# Side-chain replacements in a minibinder against a bacterial DUF1653 domain-containing protein

Target sequence: MVGSGLADVRENALFGGMRDAPPQPTEPRPGLYRHYKDNPYRVTGLALHTETNEWMVVYEALYGGGGMFVRPAAMFVEMVEVGGRRVPRFARTGD

Starting binder sequence, 92 residues: QNPAARFLEYGLDEDEISSLLNEIRQQLKEGDLRGLSEIGRELRRYRRRQHRAARRRDKKELKRIAKEIEAYLEEQRKKYNLYELNVGLFRQ

The site on the DUF1653 domain-containing protein combines two positive charges, K37 and R71, with aromatic residues (Y41, Y59, Y63 and F69) and a glycine-rich loop, G64 to G67. The starting binder meets it mainly through helix 2 and the preceding loop. Binder D13 and D15 form salt bridges with target R71, and binder E16 forms one with target K37. Further along the helix, S18 lies against target F69, while S19, N22 and E23 follow the target loop from Y63 to G66.

All structures and rankings here come from computation, not from experiment. Each variant is made from, and compared with, the best design so far, called the reference. Replacements always name binder residues.

## A5->K + N86->V

The variant A5->K + N86->V ranks far lower than the starting design. In the reference, A5 in helix 1 has no stable contact with the target, and loop residue N86 shares a backbone hydrogen bond with target G64. The variant cannot be placed reliably on the target, so its contacts cannot show which replacement is responsible.

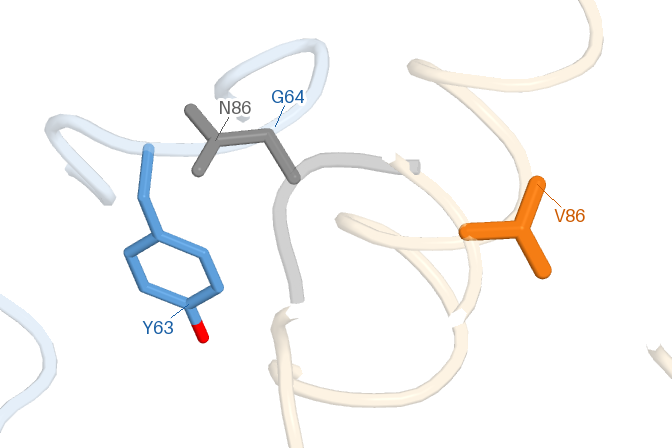
N86->V near target Y63 and G64, with the variant superimposed on the reference pose, the old side chain in gray, the new one in orange and target residues in blue. These views use one predicted model apiece and draw its polar contacts as dashes; the text follows the consensus of the predictions, so the two can differ.

## A4->S + E23->I

A4->S + E23->I also ranks far lower. Binder A4 makes no lasting target contact, whereas E23 in helix 2 rests against target G64. A branched, nonpolar isoleucine may suit that exposed stretch of backbone poorly, but the variant has no dependable pose in which to check this.

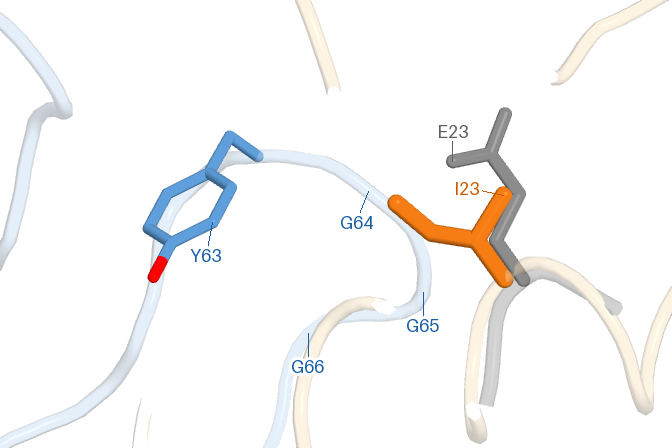
E23->I beside target Y63 to G66, with the variant overlaid on the reference pose.

## R6->V + E16->D

With R6->V + E16->D, the design ranks far lower, and the starting design remains the reference. Binder R6 has no consistent partner, while E16 lies along target K37 and pairs with its charge. Aspartate keeps the negative charge but is one methylene shorter, which may strain that pairing. The variant's binding geometry is too uncertain to tell.

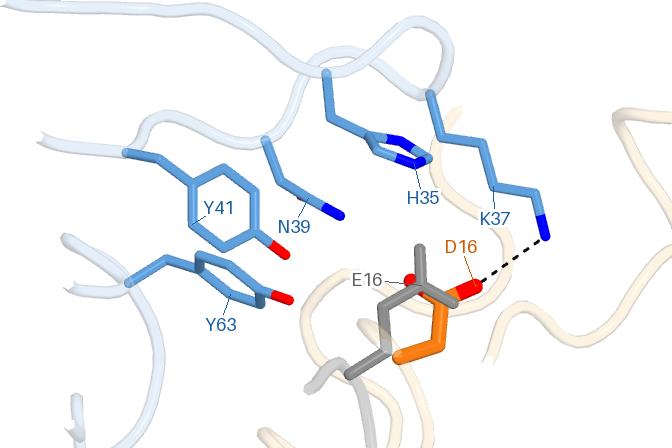
E16->D with target H35, K37, N39, Y41 and Y63.

## S18->Q + S19->V

S18->Q + S19->V ranks far higher and becomes the reference. Both positions lie in helix 2, and Q18 sits against target F69 as the serine does. S19 touches target Y63 and hydrogen-bonds to the backbone of Y63 and G65, whereas V19 gives up those bonds and nestles against Y63, G64 and F69. Elsewhere, binder D15 loses its contacts with target Y41. Burying a compact nonpolar side chain between aromatic rings plausibly outweighs these losses, although the effects of the two replacements cannot be separated.

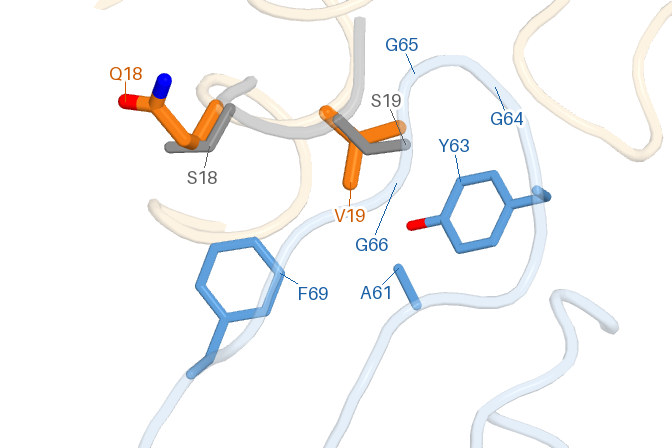
S18->Q + S19->V with target A61, Y63 to G66 and F69.

## R6->L + N22->Y

The pair R6->L + N22->Y ranks lower than the new reference. L6 lacks the faint contact that R6 has with target Y36 and D38. N22 lies against target G65 and hydrogen-bonds to the G66 backbone, while the larger Y22 spreads over G66, G67 and F69 without that bond.

The pose shifts, bringing binder A4, L8 and D13 into new contacts with target V82, Y36 and H35, respectively. However, binder Y10 leaves target V82, D13 loses its salt bridge to R71, and D15 loses its hydrogen bond to Y59. The added packing apparently does not repay the polar interactions lost.

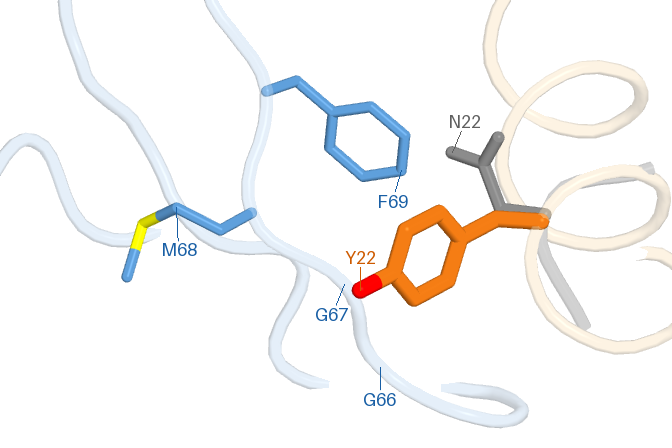
N22->Y beside target G66 to F69, with the reference binder superimposed on the new pose.

## V19->Q + V87->L

V19->Q + V87->L ranks far lower. In the reference, V19 fits against target Y63, G64 and F69, while loop residue V87 only grazes Y63 and G64. A longer, polar glutamine in the valine's place is the likelier cause, but no trustworthy pose emerges to support that reading.

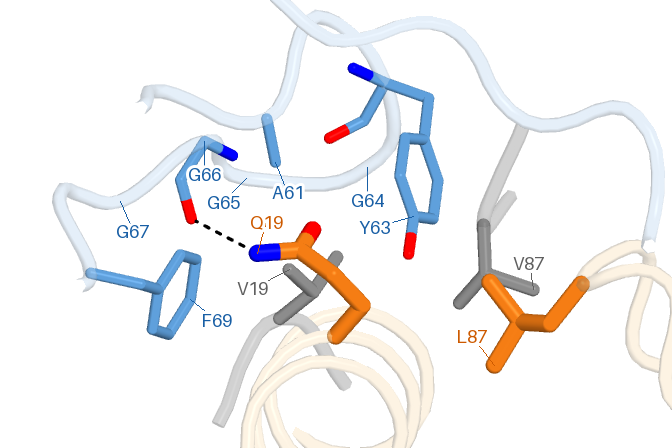
V19->Q + V87->L with target A61, Y63 to G67 and F69.

## Q26->R + L89->F

The variant Q26->R + L89->F ranks about level with the reference and is not carried forward. Q26 hydrogen-bonds to the backbone of target G65, and R26 finds no stable partner. L89 brushes target K37 and N39, while F89 brushes only N39. Both positions appear peripheral in this pose.

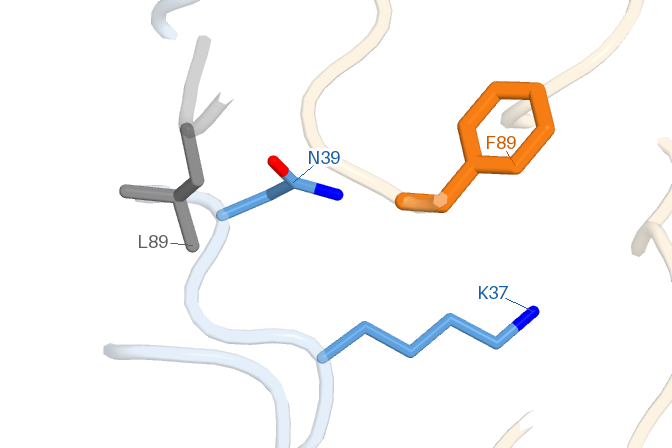
L89->F near target K37 and N39, with the reference binder overlaid on the new pose.

## Y10->A + R57->N

Y10->A + R57->N leaves the ranking essentially unchanged, so the reference stays. Y10 in helix 1 lies against target Y36 and V82, whereas A10 touches K37. N57 cannot keep the salt bridge from R57 to target E81, and binder D13 also loses its bridge to target R71. The contacts do not explain why these losses cost so little.

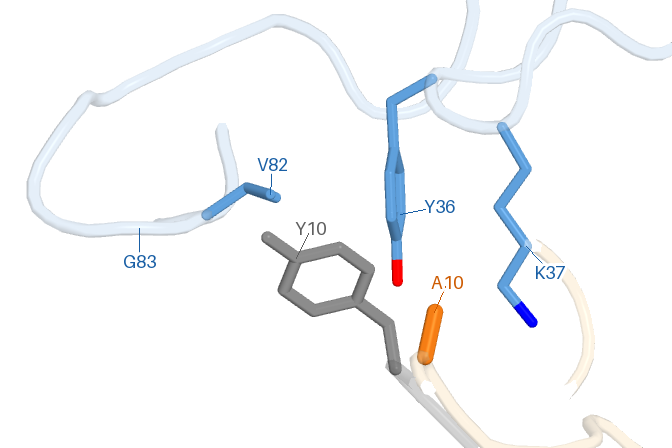
Y10->A with target Y36, K37, V82 and G83.

## E16->D + E23->F

Combining E16->D + E23->F gives a design that ranks far lower. D16 retains both the packing and the salt bridge with target K37, and F23 extends the contact at target G64 to G65. The neighbouring binder acids rearrange: D13 trades its salt bridge with target R71 for a hydrogen bond to Y36, and D15 leaves target Y59 and F69 for H35. The shorter aspartate may hold K37 at the expense of this network, though F23 could also contribute.

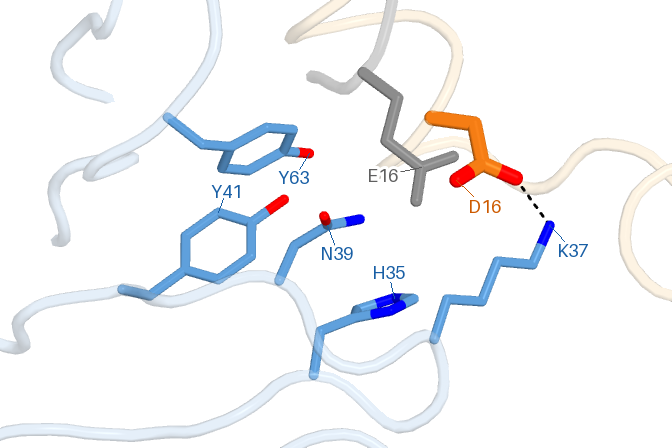
E16->D shown among target H35, K37, N39, Y41 and Y63.

## E16->I + E23->T

E16->I + E23->T ranks far lower. Isoleucine cannot reproduce the salt bridge between binder E16 and target K37, and threonine puts a short, branched side chain where E23 meets target G64. Removing two acids may weaken the predicted attraction to this basic site, but the variant does not settle into a credible pose.

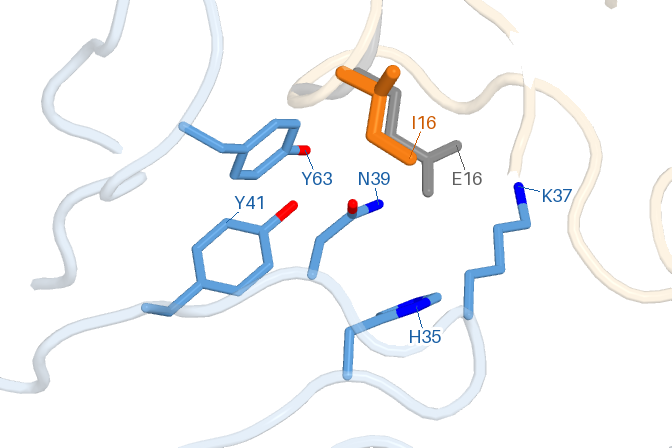
E16->I near target K37, N39 and Y63, with the variant placed on the reference pose.

## D13->F + E23->Y

With D13->F + E23->Y, the design ranks far lower. In the reference, loop residue D13 pairs with target R71 and R89, and E23 touches G64. Phenylalanine offers those arginines no countercharge, a reasonable explanation that stays tentative because the new pose is unresolved and position 23 changes too.

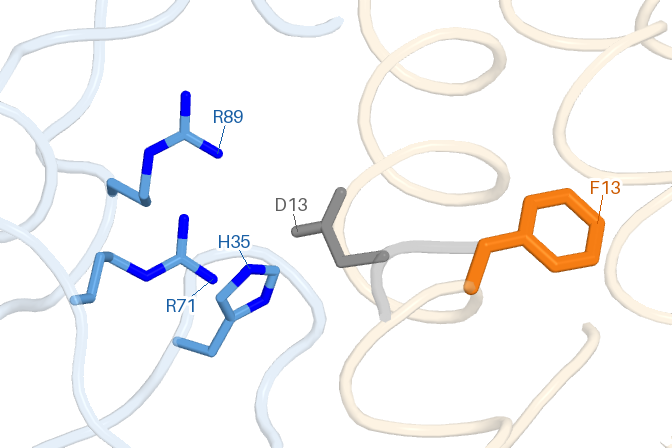
D13->F with target H35, R71 and R89, the variant superimposed on the reference pose.

## E16->Y + N86->Y

The double replacement E16->Y + N86->Y ranks far lower. It puts one neutral ring in place of the acid that pairs with target K37, and another where N86 only skims target G64. Lost charge or added bulk could be responsible, and there is no reliable model of the complex to distinguish them.

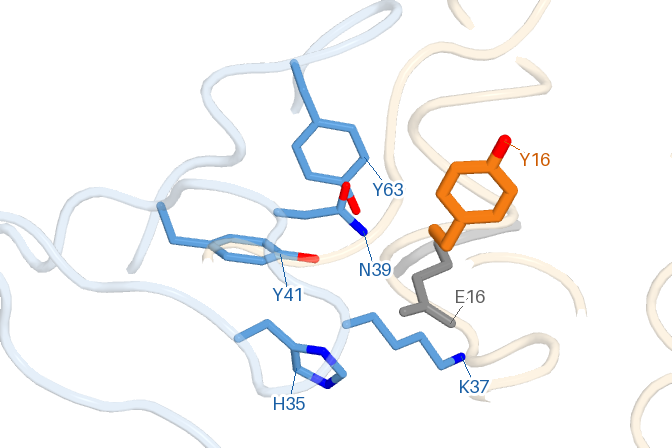
E16->Y near target H35, K37 and Y63, with the variant overlaid on the reference pose.

## E16->D + E23->Y

E16->D + E23->Y ranks lower, leaving the S18->Q + S19->V design as the reference. D16 keeps its contacts with target K37, and Y23 rests on target G65 instead of G64. Binder Y10 gains contact with target K37, and D13 with Y36, but D13 again loses R71 while D15 loses Y59 and F69.

The same losses occur with E16->D + E23->F, suggesting that the shorter acid, a ring at position 23, or both disturb the network. These two variants differ only at position 23, so alongside D16, tyrosine is less costly than phenylalanine.

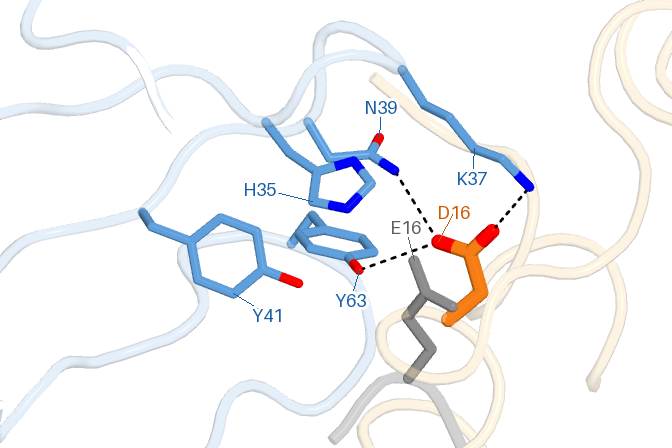
E16->D and the surrounding target residues H35, K37, N39, Y41 and Y63.

## A5->N + G11->M

The variant A5->N + G11->M ranks higher, and both replacements are carried forward. Unlike A5, N5 lightly touches target E81 and R89. M11 keeps the glycine's backbone hydrogen bond to target K37 and adds no side-chain contact. The pose shifts, with binder L8 settling against target Y36, V80 and V82 as Y10 leaves V82. The gain may therefore be indirect, arising from a better seating of helix 1 on this nonpolar patch.

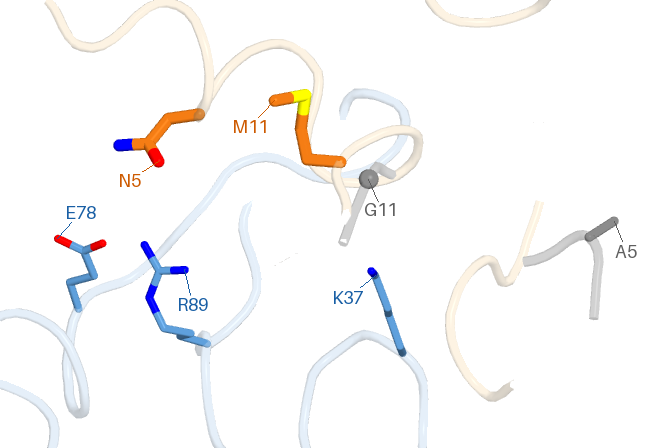
A5->N + G11->M with target K37, E78 and R89.

## E16->Q + L89->E

Against this reference, E16->Q + L89->E ranks far lower. Neutral Q16 loses the packing and salt bridge with target K37 and merely grazes Y63. E89 takes up both interactions with K37, in place of the backbone hydrogen bond made by L89. Nearby, binder G88 loses its hydrogen bond to target N39, and R91 no longer lies against K37. An acid supplied from the binder's C-terminal loop thus seems a poor substitute for one on helix 2.

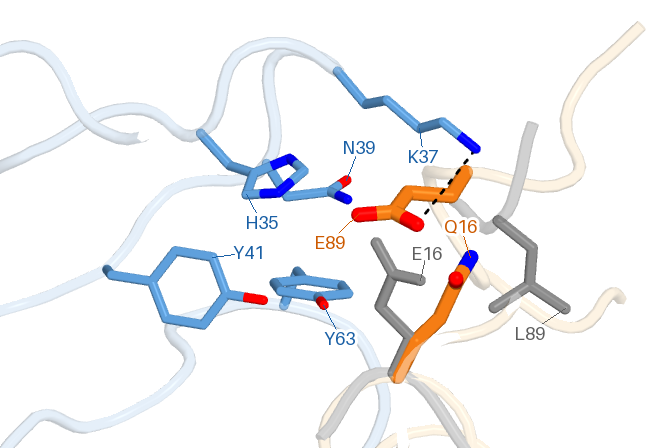
E16->Q + L89->E with target H35, K37, N39, Y41 and Y63.

## V19->L + Q26->N

V19->L + Q26->N ranks far lower. In the current reference, V19 contacts target Y63, G64 and F69, and both its backbone and binder Q26 hydrogen-bond to the G65 backbone. L19 keeps Y63 and F69 but reaches A61 and G66 instead of G64, and the shorter N26 scarcely meets G65. Both hydrogen bonds disappear, as do the contacts of binder L8 with target V82 and binder R91 with target K37. Leucine may be too large to let the glycine-rich loop lie close, although N26 may share responsibility.

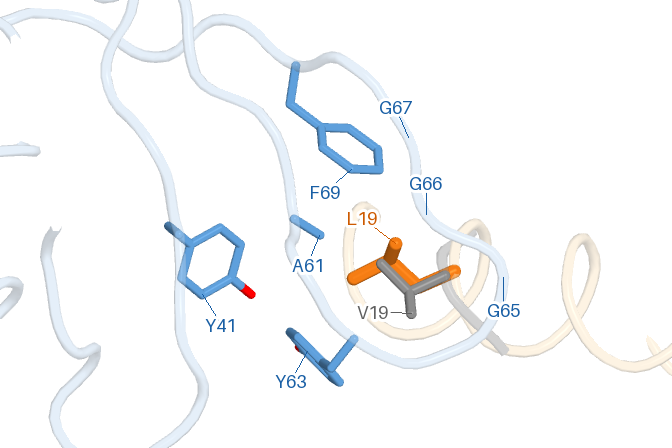
V19->L among target Y41, A61, Y63, G65 to G67 and F69.

## L8->A + E23->H

L8->A + E23->H ranks higher and becomes the reference. A8 gives up the leucine's contact with target V82, keeps Y36 and V80, and adds a backbone hydrogen bond to Y36. Binder N5 now hydrogen-bonds to target E78, lies against V80 and pairs backbone to backbone with E81. Where E23 rests on target G64, H23 only brushes G64 and G65, and binder Q26 loses its bond to G65. Because the new contacts cluster on helix 1, the smaller alanine plausibly lets that helix approach more closely, but neither replacement is tested alone.

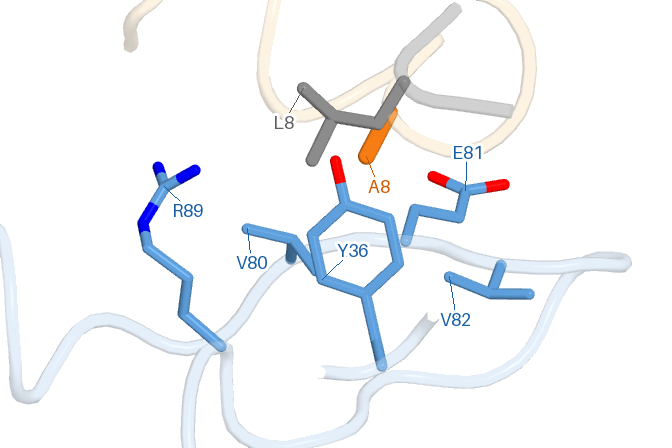
L8->A with target Y36, V80, E81, V82 and R89.

## The final design and what the target favors

The best design overall carries A5->N + L8->A + G11->M + S18->Q + S19->V + E23->H. It ranks far higher than the start, and its interface is predicted with confidence.

Final binder sequence: QNPANRFAEYMLDEDEIQVLLNHIRQQLKEGDLRGLSEIGRELRRYRRRQHRAARRRDKKELKRIAKEIEAYLEEQRKKYNLYELNVGLFRQ

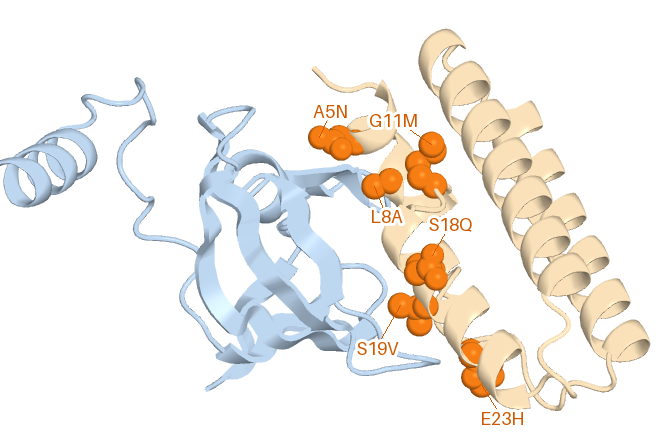
The whole final complex, with the target in pale blue, the binder in pale orange and side chains that differ from the start as orange spheres.

The predictions favor an acidic cluster at the start of helix 2: binder D13 and D15 facing target R71, D15 also bonding to Y59, and a glutamate at position 16 for target K37. Next to it they favor a compact nonpolar residue, valine, at position 19 against target Y63, G64 and F69, flanked by binder Q18 on F69 and N22 bonded to the G66 backbone. On helix 1, a polar N5 and a small A8 suit the target surface formed by Y36, E78, V80, E81 and R89. The binder's loops add backbone hydrogen bonds from M11 and L89 to target K37 and from G88 to N39, plus a salt bridge from R91 to target D38.

Since replacements come in pairs, the features to avoid are inferences. Every variant that shortens or neutralizes E16 ranks lower, as do those with glutamine or leucine at position 19 or an aromatic ring at 13 or 22. At position 23, isoleucine, threonine, phenylalanine and tyrosine occur only in lower-ranking variants, whereas histidine is tolerated. Overall, the predictions favor well-placed acids and a close fit to the target's backbone over added bulk.